User: The target is Protein SprT-like: MNQAELQRHMEEVSLQFFQKEFRHQAVFNARLRTTGGRYLLKSHNIEMNPKYLENFGLAYFIGIMKHELCHYHLHLEKKGYQHRDQDFRELLKKVDAPRFCATIPREITMHEYTCKSCGKSFLRQRRFNVNRYRCGSCGGKLIQTDSKKIYTENP
The starting nanobody, numbered sequentially along its chain like the target, is: DVQLVESGGGLVQPGGSLRLSCAYSGSTSSIYFVDWYRQAPGKERELVAGIIRFRLSGADSTNYADSVKGRFTISRDSAKNTVYLQMNSLKPEDTAVYYCNAGAPRGPGFKLYWGQGTQVTVSS

Predicted complex (target, then binder):
Amino acid sequence: MNQAELQRHMEEVSLQFFQKEFRHQAVFNARLRTTGGRYLLKSHNIEMNPKYLENFGLAYFIGIMKHELCHYHLHLEKKGYQHRDQDFRELLKKVDAPRFCATIPREITMHEYTCKSCGKSFLRQRRFNVNRYRCGSCGGKLIQTDSKKIYTENP
Amino acid sequence: DVQLVESGGGLVQPGGSLRLSCAYSGSTSSIYFVDWYRQAPGKERELVAGIIRFRLSGADSTNYADSVKGRFTISRDSAKNTVYLQMNSLKPEDTAVYYCNAGAPRGPGFKLYWGQGTQVTVSS
């Protein structure tokens, strides 16, 4: 898929799933390391990571295109366009777009947390401050006990 | 519903060629894209190539994994409802079961269909 083909697909995805035109530029950016794409607030352009197309297949790549189009359309419409905004979360669900991109390489780091009182353990992809949170089962203090790399399955 | 049947696998020497076929049948007017995946014993399934159709022009756009670029070619024959994977300059590391995966629009997302796979063995 070349740059001209990416542009046409972004325009077609925008019309098909959003019923709105994409009027700016879609470009590949091979320098993106850990994200599938990004929306640029100043230019209104969308950048796509070519490694996501190469590694995760078209269903997932189109899902990322829809994710970036959520930012694009909401931002231009002066609505909540950030990940935390309700408008964004609602539009993502409406168009069946992923909230998160898989990492490249396919290896991810997981962080293990353990309750010191009941011994319950759980894994999180992102670290959190154990001093701000308690065990949901017993209210005990949490500690980070490990971090390990795991492989995700294909989409 | 859509049904996918892979064919064209077999035993081939290194440097040889094979052409895989993914024939799709049933409610096929809505097939949006086809991906080829492969899975070697003890390994995770990996993407090989994909083909997507432009809705207005009917032209195809293709993509490839780095490991197969320049050796493999994906193509579509709409009259036969078939997607091909031409595999040239085959290497022992290309040994795997090859699966086709088709996506059709379903509401805001895609329904995915999988074939049963076809074995490719590259060995001297």

Reply: All structures and binding outcomes here come from computed models of the complex, not from measurements.

User: What's the predicted binding verdict on F33→V with F54→E?

Reply: Unfavorable: much weaker predicted binding than the starting design, which remains the template for further mutations. Binder F33 in CDR1 rests against target L58, A59 and I62, while F54 in CDR2 lies along target E5, R8, H9 and E12. The variant has no reliable docking position. Valine may underfill the hydrophobic patch, and glutamate may be repelled by E5 and E12, but this round cannot separate the two effects.

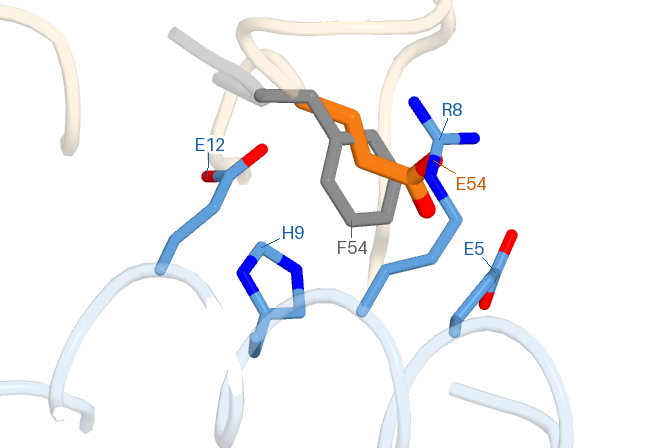
F54→E near target E5, R8, H9 and E12, with the old side chain gray, the new one orange and target residues blue. Here and below, any dashes link polar atoms that lie close in one sampled model; the discussion ignores those that don't recur across predictions.

User: Is the P108→L variant expected to bind the target worse?

Reply: Yes, far worse in the prediction, so the template stays. In CDR3, P108 hydrogen-bonds through its backbone to target K66 and touches V95 and D96. With leucine, the model finds no convincing binding arrangement. The longer side chain may crowd this spot or change the shape of the loop.

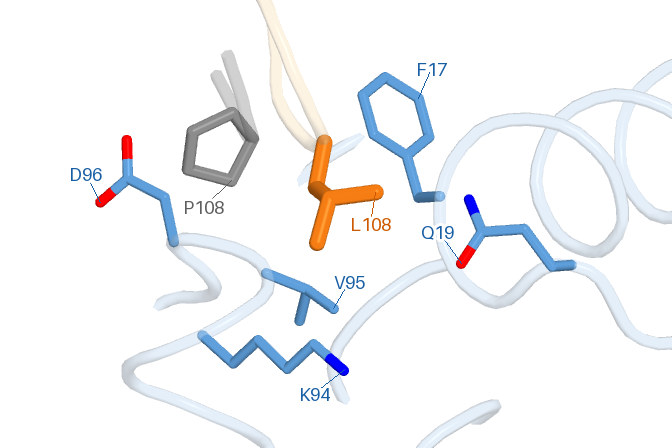
P108→L with target F17, K94, V95 and D96.

User: Rate F33→I as positive, negative or null for predicted affinity.

Reply: Strongly negative, most likely, and it is dropped. The phenylalanine's fit against target L58, A59 and I62 gives way to an uncertain placement of the whole binder. Isoleucine is also hydrophobic, so the patch probably needs the reach and flat face of the ring.

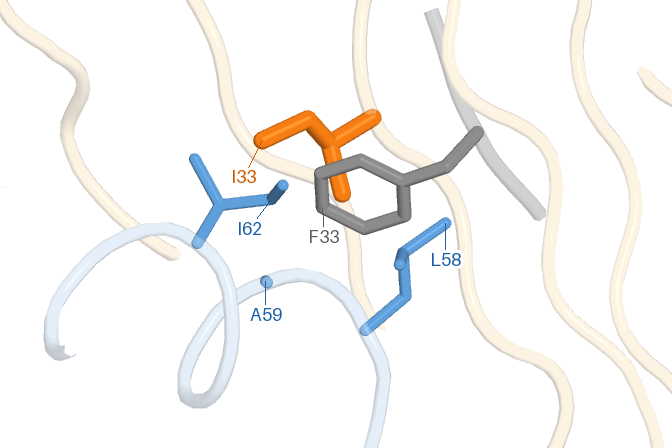
F33→I beside target L58, A59 and I62.

User: Would the F33→R variant be preferred over the template for engaging the target?

Reply: No, the template is predicted to bind far better and is kept. No dependable complex emerges with arginine. It has ample length, but it would bring a charge to the nonpolar surface of target L58, A59 and I62, which presumably cannot compensate for burying it.

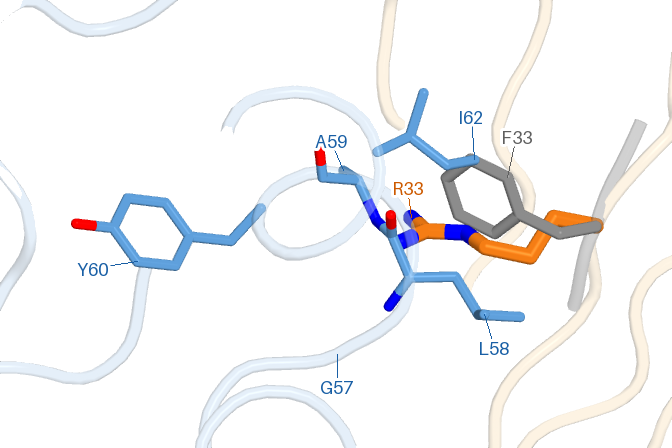
F33→R with target L58, A59, Y60 and I62.

User: Explain whether the D35→L variant gains or loses predicted affinity compared with the template.

Reply: It loses a great deal of predicted affinity and is set aside. Binder D35, in CDR1, sits against target L58 and hydrogen-bonds to its backbone. Leucine is similar in size, but its side chain cannot make that bond, which may be why the model no longer settles on a binding position.

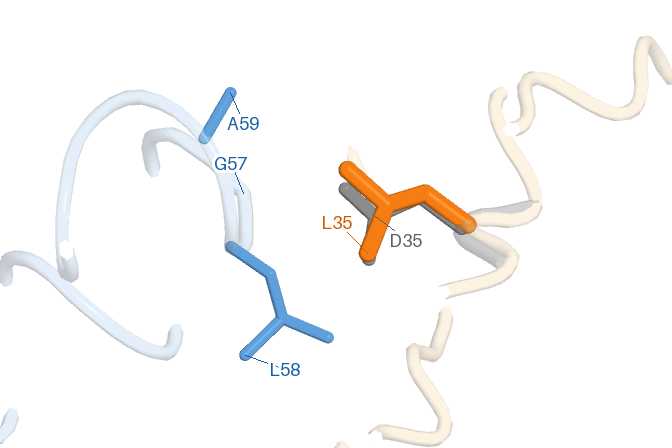
D35→L next to target G57, L58 and A59.

User: What's the modelled verdict on Y32→F with F54→L?

Reply: Unfavorable: much weaker modelled binding, leaving the template unchanged. Y32 in CDR1 touches target I62, and F54 covers the helical stretch from target E5 to E12. The variant gives up a hydroxyl at one site and an aromatic ring at the other, and it cannot be placed with confidence. Either loss could be responsible.

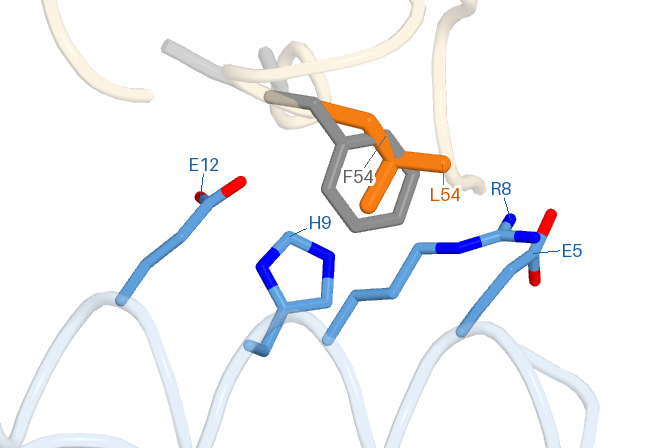
F54→L facing target E5, R8, H9 and E12.

User: Is the S57→Y variant going to bind worse, according to the prediction?

Reply: No, it is predicted to bind better, and it becomes the template. Serine in this CDR2 position hydrogen-bonds to target R8, whereas tyrosine makes no consistent contact, so the local chemistry does not explain the gain.

The interface shifts elsewhere. Binder Y32 leaves target I62 and hydrogen-bonds to Q16, binder Y37 bonds to the backbone of target F56, and binder D35 meets target G57. Binder L47 and F54 lose touch with target N55 and E5, respectively. The benefit may come from this slightly different seating.

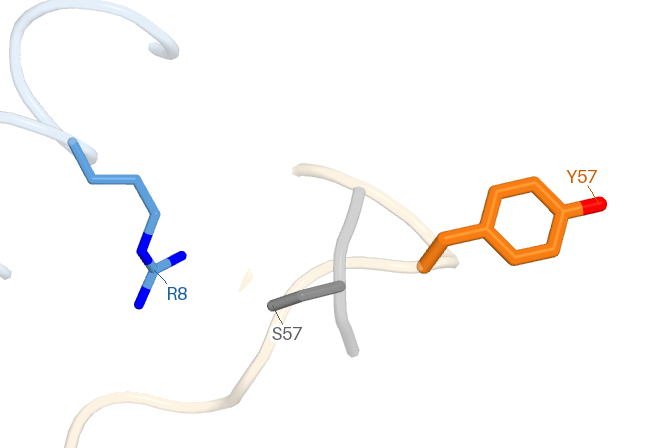
S57→Y near target R8.

User: Rate I52→L as positive, negative or null for expected affinity.

Reply: Very negative, most likely, so the template keeps its isoleucine. This CDR2 residue nestles among target H9, L58 and I62, and with leucine there is no trustworthy docking. The two side chains differ only in branching, which suggests a sensitivity to shape in this particular template.

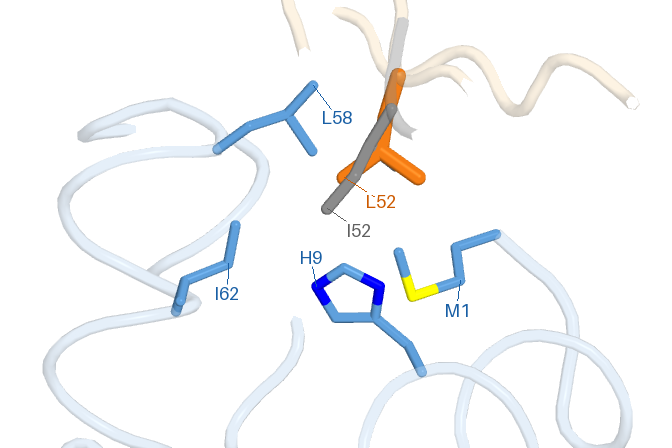
I52→L among target M1, H9, L58 and I62.

User: Would a variant with both Y32→W and I52→L be preferred over the template?

Reply: Yes, it is predicted to bind better, and both mutations are carried forward. W32 gives up tyrosine's hydrogen bond to target Q16 but lies against both Q16 and F17. L52 keeps target H9 and L58 while losing I62. Binder F54 trades target V13 and F17 for E5 and R8, binder L47 regains target N55, and binder Y37 loses its backbone bond.

Since I52→L alone scores so poorly, tryptophan is what makes the difference in the leucine variant. Its broad ring may seat the binder in a way that accommodates L52. Whether leucine adds anything of its own is unknown.

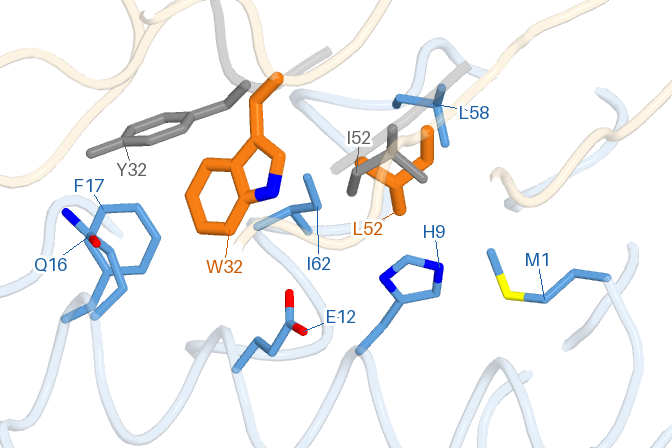
Y32→W and I52→L with target H9, Q16, F17, L58 and I62.

User: Does the D35→Q variant gain or lose predicted affinity?

Reply: Neither; predicted affinity is about the same, and the template keeps D35. Glutamine preserves the contacts with target G57 and L58, including the bond to the L58 backbone. In the framework, binder S61 picks up target E5, while L47 loses target N55 and N63 loses its bond to the backbone of target L53. Position 35 appears to need a suitable hydrogen-bonding group rather than a negative charge.

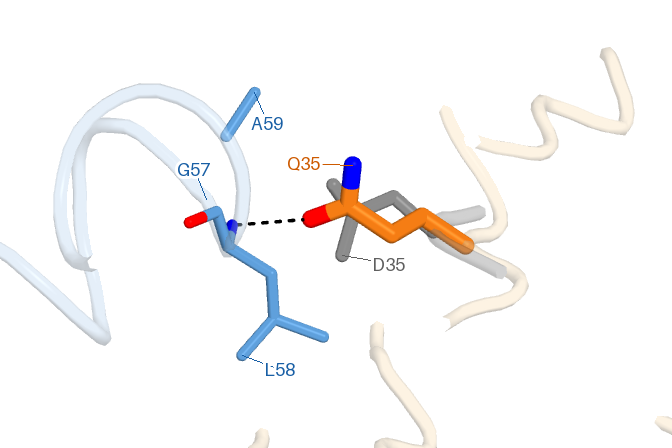
D35→Q beside target G57, L58 and A59.

User: What's the computed verdict on D35→F with R53→L?

Reply: Unfavorable: far weaker computed binding, so neither is kept. Binder R53 in CDR2 only grazes target H9, whereas D35 bonds to the backbone of target L58. The variant yields no credible complex. A bulky ring unable to make that bond is a plausible cause, in line with D35→L, though R53→L may also contribute.

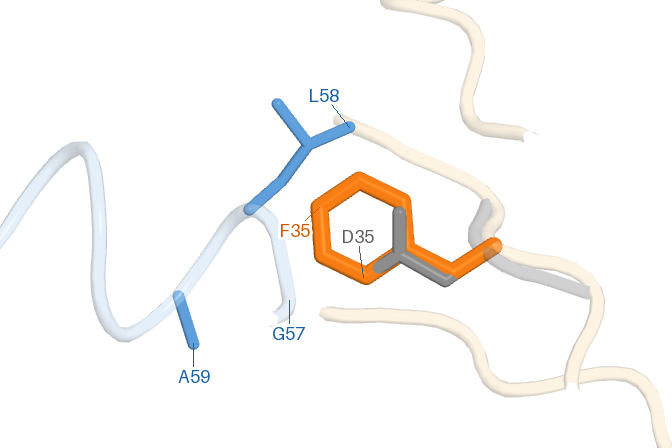
D35→F near target G57, L58 and A59.

User: Is the variant with R53→Q and Y57→S expected to bind worse?

Reply: No, better by prediction, and it is the new template. Q53 just brushes target H9 and E12. Binder Y57, which rests on target R8 in the previous template, reverts to a serine with no stable contact. Binder L52 now reaches target I62, S61 exchanges a hydrogen bond to target E5 for simple contact, and binder L56 stops packing against target E12.

Neither mutated side chain grips the target, so the gain may be indirect, perhaps through the shape of CDR2, and neither can be credited alone. Tyrosine at 57 is evidently dispensable in this setting.

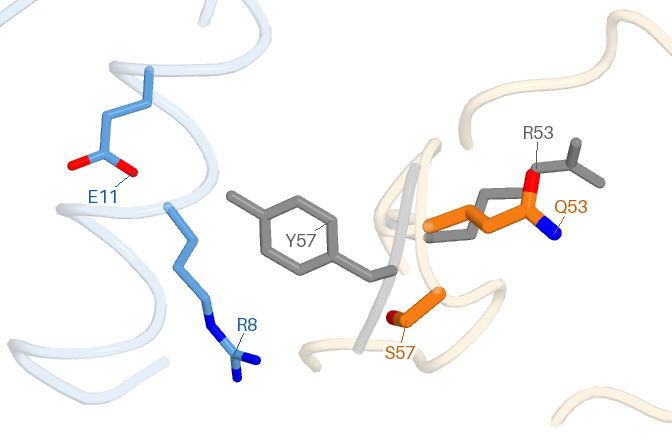
R53→Q and Y57→S with target R8 and E11.

User: Rate D35→H with F54→Y as positive, negative or null for modelled affinity.

Reply: Strongly negative, most likely, and the template stands. H35 retains the contacts with target G57 and L58, backbone bond included. Binder Y54 stays against target R8, H9 and E12 and adds hydrogen bonds to H9 and to the backbones of E5 and H9.

However, binder R55 loses its backbone bond to target E12, L52 loses target I62, and L47 loses target N55. One or both mutations may nudge the binder out of its better fit. New hydrogen bonds do not guarantee a better predicted interface.

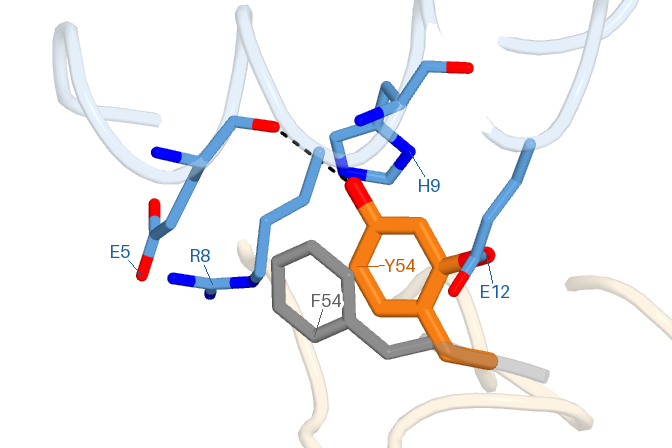
F54→Y along target E5, R8, H9 and E12.

User: Would the P108→G variant be preferred over the template?

Reply: No; neither is predicted to bind better, so proline stays. Glycine keeps the backbone bond to target K66 but loses the contacts with V95 and D96, while binder W32 gains target V13. This suggests that proline's packing and rigidity are not essential, and that the trouble with leucine is more likely its bulk.

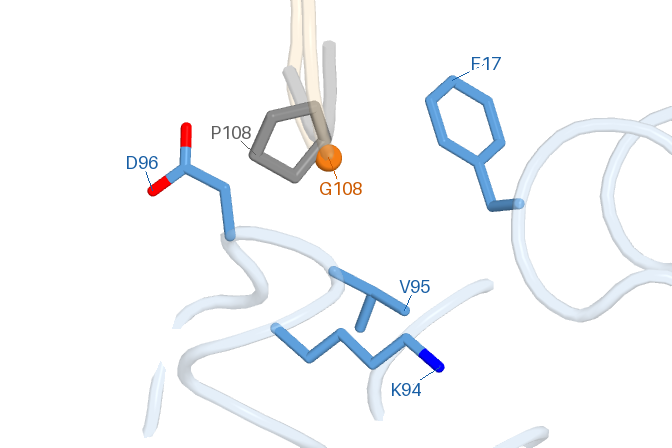
P108→G with target F17, K94, V95 and D96.

User: Explain whether the variant with W32→Y and P108→F gains or loses predicted affinity.

Reply: It loses much of its predicted affinity and is not adopted. Y32 touches target F17 but not Q16. F108 reaches target F17, Q19, K94 and V95, but lacks the K66 bond and the D96 contact. Binder L52 loses target I62 and binder L56 loses its backbone bond to target E12, although Y37 and S61 gain hydrogen bonds.

Both mutations are suspect. One restores the pairing of Y32 with L52 that fares badly in round eight, and the other again puts a large side chain at 108.

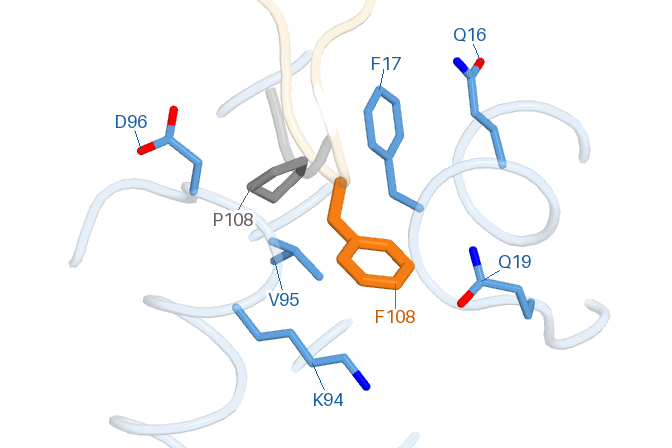
P108→F among target F17, Q19, K94, V95 and D96.

User: Which design is best overall?

Reply: The template from round twelve, which differs from the start by Y32→W, I52→L and R53→Q. It has a confidently modelled interface and is predicted to bind far better than the starting design.

Its sequence is: DVQLVESGGGLVQPGGSLRLSCAYSGSTSSIWFVDWYRQAPGKERELVAGILQFRLSGADSTNYADSVKGRFTISRDSAKNTVYLQMNSLKPEDTAVYYCNAGAPRGPGFKLYWGQGTQVTVSS

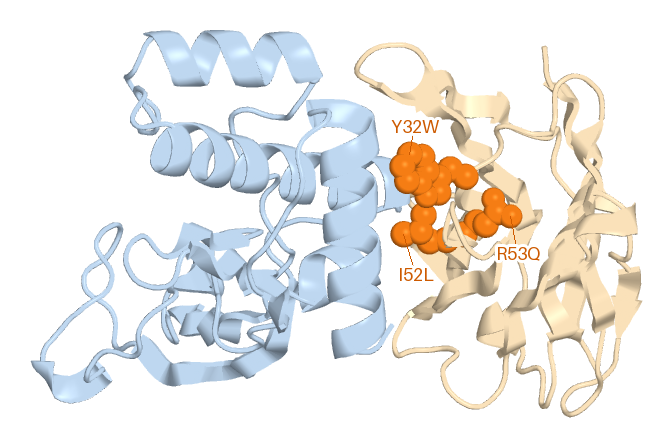
The whole final complex, with the target pale blue, the binder pale orange and the side chains that differ from the start as orange spheres.

User: What does this target want from a binder?

Reply: The predictions favor hydrophobic cover for target L58, A59 and I62, supplied by binder F33 with help from L52 and F110. They favor tryptophan at binder position 32 against target Q16 and F17, especially when 52 is leucine. Position 35 does best with aspartate or glutamine bonding to the target's L58 backbone. Position 108 suits a compact proline or glycine that preserves the backbone bond to target K66.

Phenylalanine is the safest choice at binder position 54, along target E5, R8, H9 and E12, although its replacements appear only in paired mutations. Beside it, the backbones of binder R55 and L56 bond to target E12. The framework also takes part, though no round tests it: binder L47 lies against target E54, N55 and G57, T62 and N63 bond to the backbones of target M1 and L53, and K69 forms a salt bridge with target E54.

The predictions argue against aliphatic or charged replacements for F33, nonpolar side chains at 35, bulk at 108, and pairing L52 with Y32. Positions 53 and 57 make little direct contact, and their best residues may depend on the rest of the design.